# Side-chain changes in a minibinder against a PTS EIIA domain

The starting design was a 75-residue minibinder with three helices and two strands, modelled against the PTS EIIA type-4 domain-containing protein of Loigolactobacillus rennini.

Target sequence: MIAGDNQSMTCIELLSDGVGSFREKLKKYFRNNDSVLALADVKGGTPYNEVLQYYLQSPGYIRLVSGLNLPMLLEVGTKLDQLEHLQDACELAKTSGKNGVEVAIDESNFKNDIEF

Starting binder sequence: SEEEDESVLRRLRRLLRMPDVPERVSRLARRRGMELAIIVGNMILEARPDEGIAASIRRAVRRLERRLRRRRAAQ

The two are predicted to dock like this:
């Protein structure tokens, strides 16, 4: 049986009254984890910018990618073993996240228009 | 805000539709000496060694659900 509701929060959350508390938890996290693949939903929020500043001030091995969606996770989770360098994983995440956003098109007409 | 919490909750629930996917990414990252972290809204969700990242996502969902219920009850 899992010990349910008594466990401490497993996330680092920015609360309205506590940027200092957030930063202390983040400092502890990166002190204990010096190689992190960080996938963020959007660029430019405060948690994103704090992680970015950690990378810039203490150049550890952080790979930070925004635009998180399920296609990104699926593609990375499928192909990461095929890549020799984790920087290539950043490019894979970027490309797959972008390709997961499409404008709907009529496939039959599109194919005929392209193939002369 | 309540709108932000609802938006974050929807994104976390979407991740839990396929919890094996973030777990697989976490496992593959660890094989290369890295830890997976997921940043959604004002939260950073870490992969714990003993529970995995899906457990972290589930706890964030429960926290947001409780917070939203409190806000609605106070209205």
């Amino acid at each position: 049986m899992i010990a349910g509701d008594n466990q401490s929060m497993t996330c680092i959350e920015l609360l309205s009254d506590g940027v200092g508390s957030f930063r202390e938890k983040l400092k502890k996290y990166f002190r204990n984890n010096d190689s992190v693949l960080a996938l963020a939903d959007v660029k430019g929020g405060t948690p994103y910018n704090e992680v970015l500043q950690y990378y810039l001030q203490s150049p550890g091995y952080i790979r930070l990618v925004s635009g998180l969606n399920l296609p990104m996770l699926l593609e990375v989770g499928t192909k990461l073993d095929q890549l020799e360098h984790l920087q290539d994983a950043c490019e894979l995440a970027k490309t797959s996240g972008k390709n997961g956003v499409e404008v709907a098109i009529d496939e039959s007409n599109f194919k005929n228009d392209i193939e002369f | 805000s309540e709108e932000e919490d609802e938006s974050v909750l929807r994104r976390l629930r979407r991740l839990l539709r396929m919890p094996d996917v973030p777990e697989r990414v976490s496992r593959l990252a660890r094989r290369r000496g890295m830890e997976l972290a997921i940043i959604v809204g004002n939260m950073i969700l870490e992969a714990r060694p003993d529970e995995g990242i899906a457990a972290s996502i589930r706890r964030a969902v429960r926290r947001l659900e409780r917070r939203l219920r409190r806000r609605r009850a106070a209205q």

The binder's first strand paired with the target's strand around L37 and L39, and its second with target I12. Its second helix laid V21, V25 and L28 along the target surface formed by L73, L74, V76, G77 and L80. Salt bridges joined binder R11 to target D41, binder R31 to target D81, and binder R63 and R67 to target E13.

All structures and effects on binding described here were computed, not measured. Each mutant was built from the incumbent, the best design up to that point, and replaced it only by outperforming it.

## G to N at position 41

With G to N at position 41, predicted affinity decreased sharply. Binder G41, in the loop between the strands, had made a backbone hydrogen bond to target D41, but the mutant had no reliable bound pose. Glycine allows backbone angles that most residues resist, and this turn may have needed them.

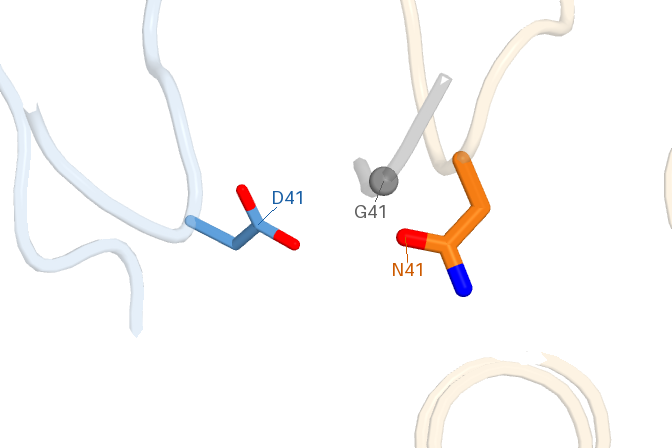
G to N at position 41 is overlaid on the incumbent's pose near target D41, with the old side chain gray, the new one orange and target residues blue. In every panel, a dashed line is a polar contact in that particular model; only those that persist from model to model count as bonds in the text.

## R to K at position 31 and A to P at position 37

Together, R to K at position 31 and A to P at position 37 were predicted to be very harmful, leaving the complex poorly defined. Lysine kept the charge that binder R31 had offered target D81. Proline, however, lacks the amide hydrogen used in strand pairing, and binder A37 had paired with target L37 and L39. It was the likelier cause, though neither change was tested alone.

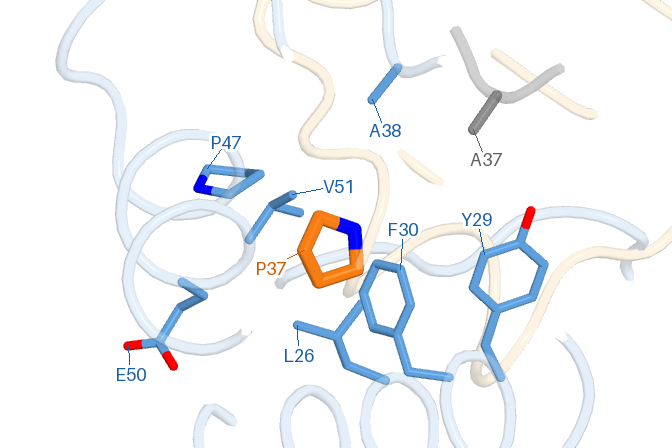
A to P at position 37 is overlaid on the incumbent's pose, with target residues including Y29, F30 and A38.

## R to F at position 32

The mutant with R to F at position 32 greatly underperformed in silico and could not be placed with confidence. From the end of the second helix, binder R32 had hydrogen-bonded to the backbone of target D81 and L83. Phenylalanine has no side-chain donor to do the same.

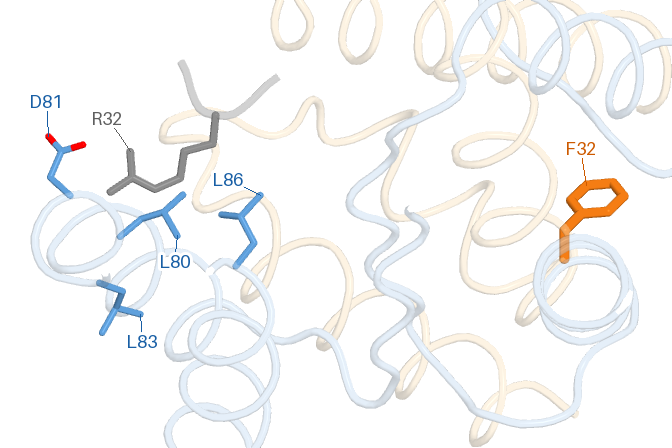
R to F at position 32 is overlaid on the incumbent's pose beside target L80, D81, L83 and L86.

## L to M at position 28 and G to A at position 33

Predicted affinity decreased steeply with L to M at position 28 and G to A at position 33, and no dependable pose emerged. Binder L28 had rested against target G77, L80 and D81, while binder G33 only grazed target S35. Flexible methionine may have fitted less snugly, or alanine may have strained the loop after the helix.

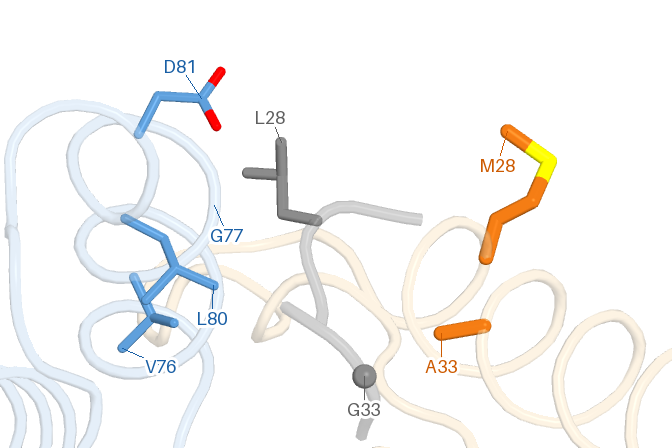
L to M at position 28 and G to A at position 33 are overlaid on the incumbent's pose with target V76, G77, L80 and D81.

## G to Y at position 41

G to Y at position 41 was predicted to be very harmful. The binder's position became uncertain, so the fate of its backbone bond to target D41 was unknown. Since both a modest polar side chain and a large ring had fared badly, the turn probably depended on glycine's flexibility or small size.

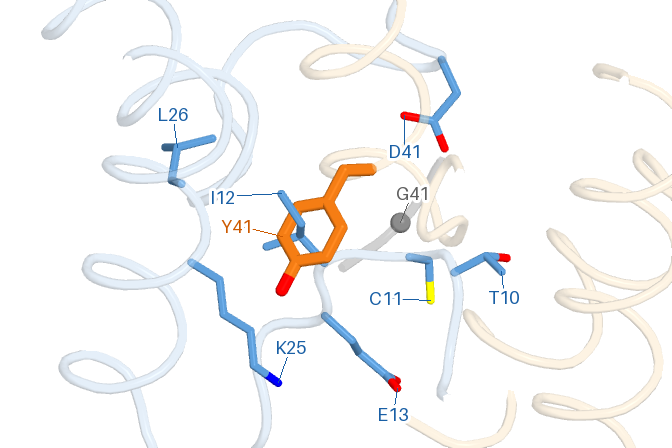
G to Y at position 41 is overlaid on the incumbent's pose among target residues including I12, E13 and D41.

## L to A at position 45 and A to K at position 60

Combining L to A at position 45 with A to K at position 60 gave a mutant that underperformed badly in silico, without a trustworthy pose. Binder L45, in the second strand, had only brushed target C11, and binder A60, in the third helix, had no stable target contact. These contacts did not explain the loss; the binder's own fold may have suffered.

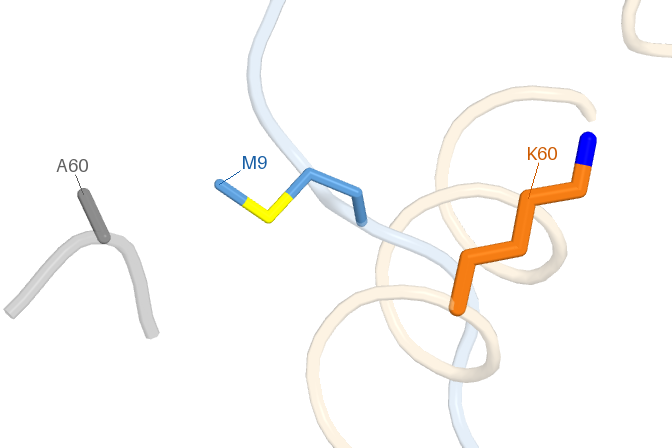
A to K at position 60 is overlaid on the incumbent's pose near target M9.

## L to K at position 15 and G to L at position 33

With L to K at position 15 and G to L at position 33, predicted affinity decreased greatly and the binding mode was unresolved. Binder L15 and G33 had made only glancing contact with target L73 and S35, respectively. Lysine may have brought charge into nonpolar surroundings, or leucine may have distorted the loop. Both mutants replacing G33 had fared poorly, but each carried another change.

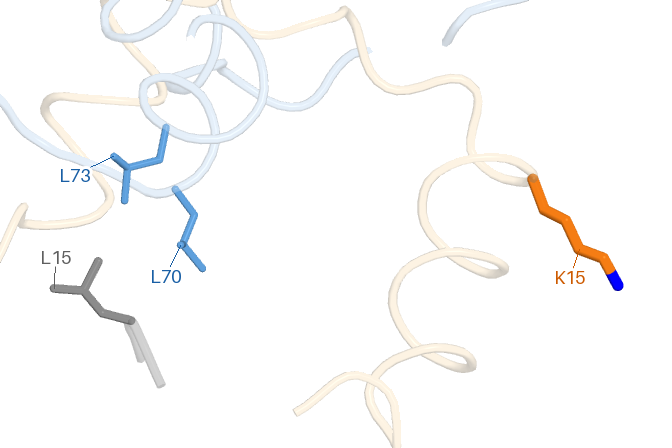
L to K at position 15 is overlaid on the incumbent's pose beside target L70 and L73.

## E to D at position 35

E to D at position 35 was predicted to be very harmful and yielded no convincing complex. Binder E35 had touched target N33 and paired through its backbone with target S35 and L37. Aspartate keeps the charge but is shorter and less suited to strands, which may have loosened this pairing.

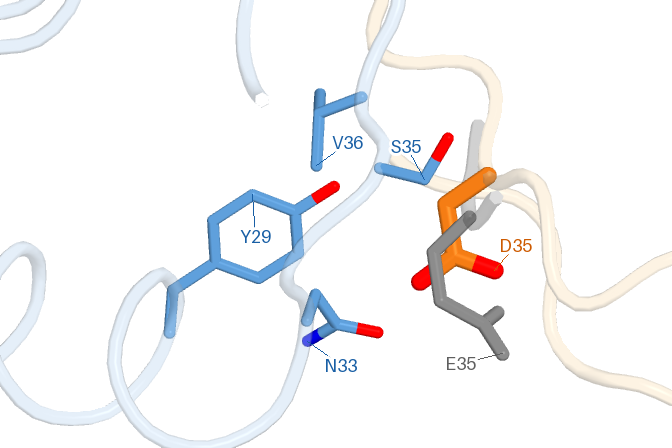
E to D at position 35 is shown with target Y29, N33, S35 and V36.

## A to V at position 37

The mutant with A to V at position 37 underperformed in silico. Valine kept alanine's pairing with target L37 and L39 and its contact with target A38, and also reached target Y29 and V36. Elsewhere, binder V40 lost contact with target D41, and binder R59 with target T10. Those losses may have outweighed the local gain.

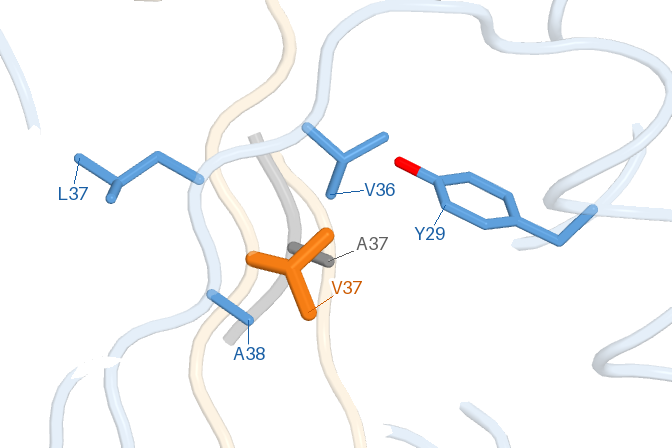
A to V at position 37 is shown with target Y29, V36, L37 and A38.

## R to Y at position 31

After R to Y at position 31, predicted affinity decreased sharply, and no pose was credible. Neutral tyrosine could not reproduce the salt bridge from binder R31 to target D81. The earlier lysine mutant had kept the charge but also carried a proline, so whether charge alone would suffice remained open.

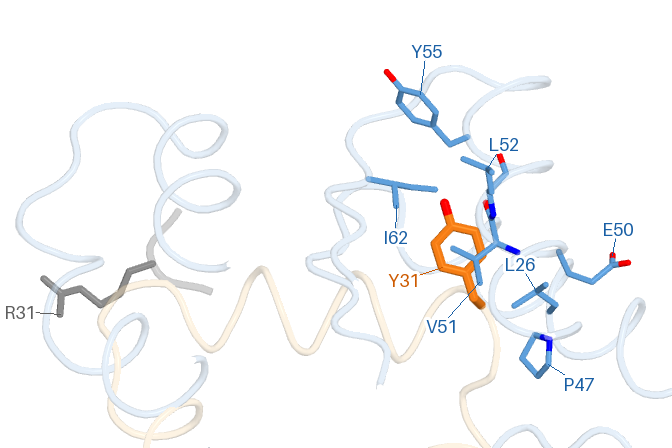
R to Y at position 31 is overlaid on the incumbent's pose, with target residues including P47, E50, V51 and Y55.

## R to M at position 32

R to M at position 32 was predicted to be very harmful, with the binder's placement left in doubt. Methionine is long and flexible like arginine, but cannot donate side-chain hydrogen bonds to the backbone of target D81 and L83. Along with the phenylalanine result, this suggested that arginine's polar tip mattered.

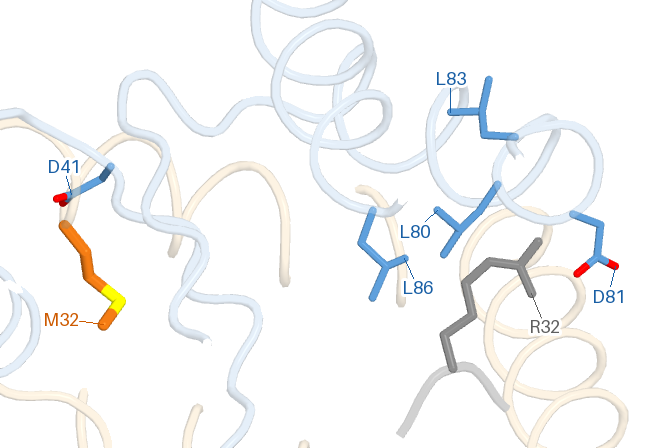
R to M at position 32 is overlaid on the incumbent's pose, with target residues including L80, D81 and L83.

## R to Y at position 14

The mutant with R to Y at position 14 outperformed the starting design in silico and became the incumbent. Binder R14, in the first helix, had made no lasting target contact, whereas tyrosine lay against target L70. An aromatic ring plausibly suited that nonpolar surface better than a charged group. Binder R32 also gained packing against target D81, and binder R59 a hydrogen bond to target T10.

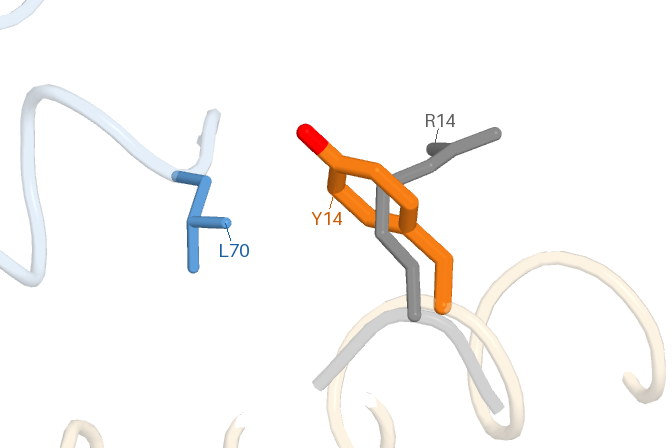
R to Y at position 14 is shown beside target L70.

## M to L at position 34

With M to L at position 34, predicted affinity decreased greatly from that of the Y14 incumbent, and the pose became unreliable. Binder M34, in the loop before the first strand, had nestled against target H85 and L86. Leucine is also nonpolar, but its shorter, branched shape may not have fitted the same space.

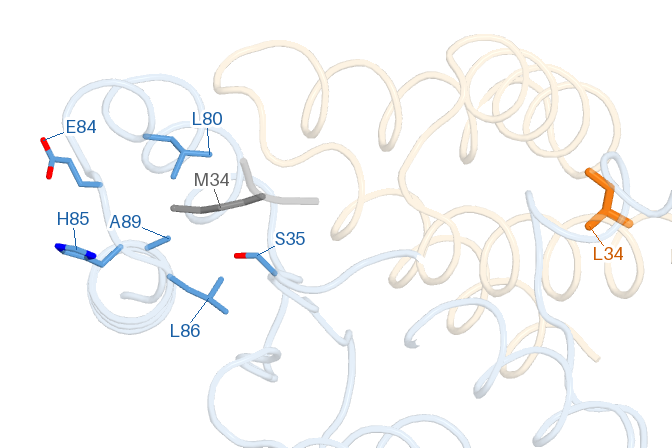
M to L at position 34 is overlaid on the incumbent's pose, with target residues including L80, H85 and L86.

## R to K at position 32 and R to V at position 48

The pairing of R to K at position 32 with R to V at position 48 was predicted to be very harmful and gave no well-defined complex. Lysine has a smaller donor group than binder R32 had presented to the backbone of target D81 and L83. Valine shortened the binder loop residue that had leaned on target T10. Either could have been responsible.

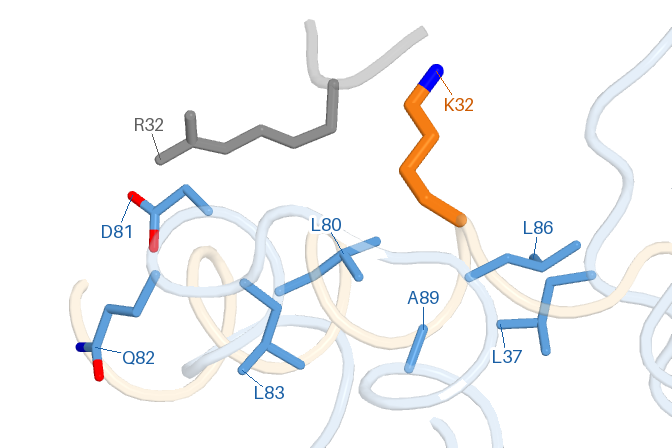
R to K at position 32 is overlaid on the incumbent's pose, with target residues including L80, D81, L83 and L86.

## A to I at position 37

With A to I at position 37, predicted affinity increased greatly, and the mutant became the incumbent, carrying Y14 and I37. Isoleucine preserved the pairing with target L37 and L39 and the contact with target A38, while adding target Y29 and V36.

Valine had touched the same residues yet underperformed, so the contacts alone did not explain the gain. Isoleucine's extra carbon may have filled the space better, and it came without valine's losses elsewhere. The backgrounds also differed, since valine was tested without Y14.

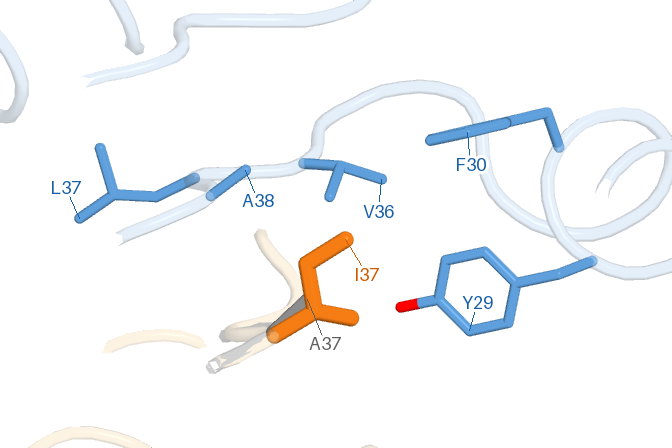
A to I at position 37 is shown with target Y29, F30, V36, L37 and A38.

## P to L at position 19 and L to F at position 45

The mutant with P to L at position 19 and L to F at position 45 underperformed the incumbent by a wide margin in silico. Neither residue at binder position 19 steadily touched the target. Binder F45 met target C11 more firmly than leucine had, and binder M43 also gained contact there. However, binder R24 and V25 lost their packing against target G77 and L73, respectively. Either change may have shifted the second helix.

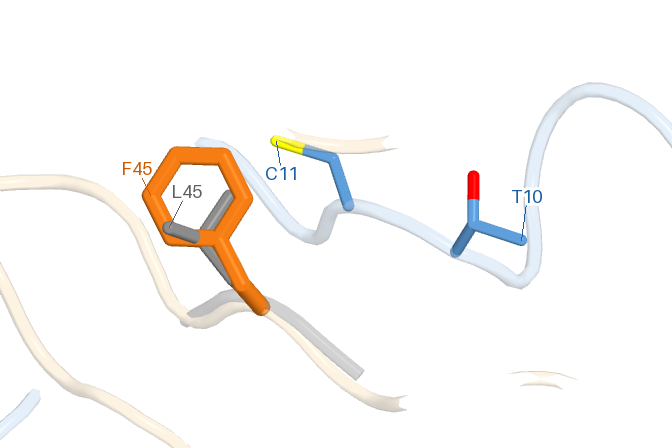
L to F at position 45 is shown with target T10 and C11.

## P to I at position 22 and E to A at position 46

Together, P to I at position 22 and E to A at position 46 were predicted to be helpful, and both were kept. Binder I22, in the second helix, lightly touched target L73, where proline had made no stable contact. Binder A46 retained glutamate's contact with target Y29 and added backbone pairing with target T10, perhaps extending the strand interaction. Neither change could be credited alone.

Binder R32 gained a hydrogen bond to the backbone of target L80 and contact with target L86. The mutant prevailed although binder D5 approached the like-charged target E13, and although binder Y14, M34 and G41 lost their links to target L70, H85 and D41, respectively.

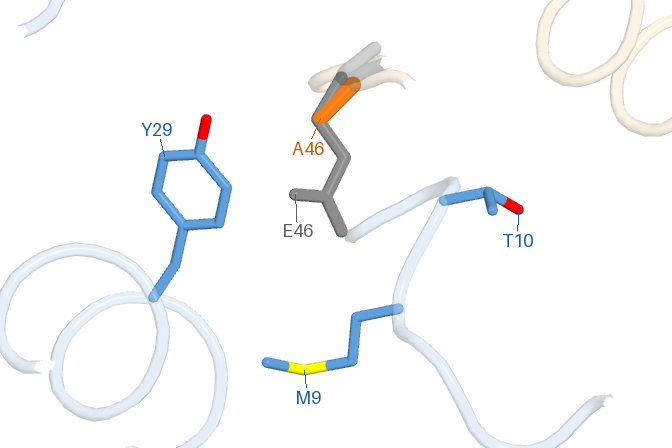
E to A at position 46 is shown with target M9, T10 and Y29.

## The resulting design

The best design carried Y14, I22, I37 and A46. It greatly outperformed the starting design in silico, with a confidently predicted interface.

Final binder sequence: SEEEDESVLRRLRYLLRMPDVIERVSRLARRRGMELIIIVGNMILAARPDEGIAASIRRAVRRLERRLRRRRAAQ

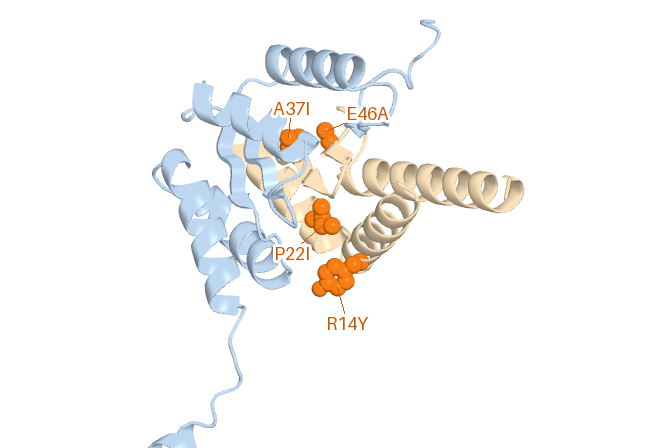
The whole final complex is shown with the target pale blue, the binder pale orange and the side chains that differ from the start as orange spheres.

## What this target wants from a binder

The predictions favored backbone pairing along the target's exposed strands: binder positions 35, 37 and 39 with the target segment from S35 to D41, and binder positions 42, 44 and 46 with target L14, I12 and T10. Isoleucine at binder position 37, against target Y29, V36 and A38, gave the largest predicted gain.

Nonpolar binder residues V21, V25, L28 and M34 covered the target surface from L73 to L86. Tyrosine was favored at binder position 14, although binder M18 ultimately supplied the contact with target L70. Around these patches, binder R11, R31, R63 and R67 met the target's acidic D41, D81 and E13, while binder R32 bonded to the backbone of target L80 and L83.

The predictions argued against replacing binder G41, removing the charge at position 31, or putting nonpolar residues at position 32. They also disfavored the seemingly conservative aspartate at position 35 and leucine at position 34, as well as valine at position 37 in the starting background. Proline in the pairing strand and replacement of binder G33 remained suspect, though both were seen only alongside other changes.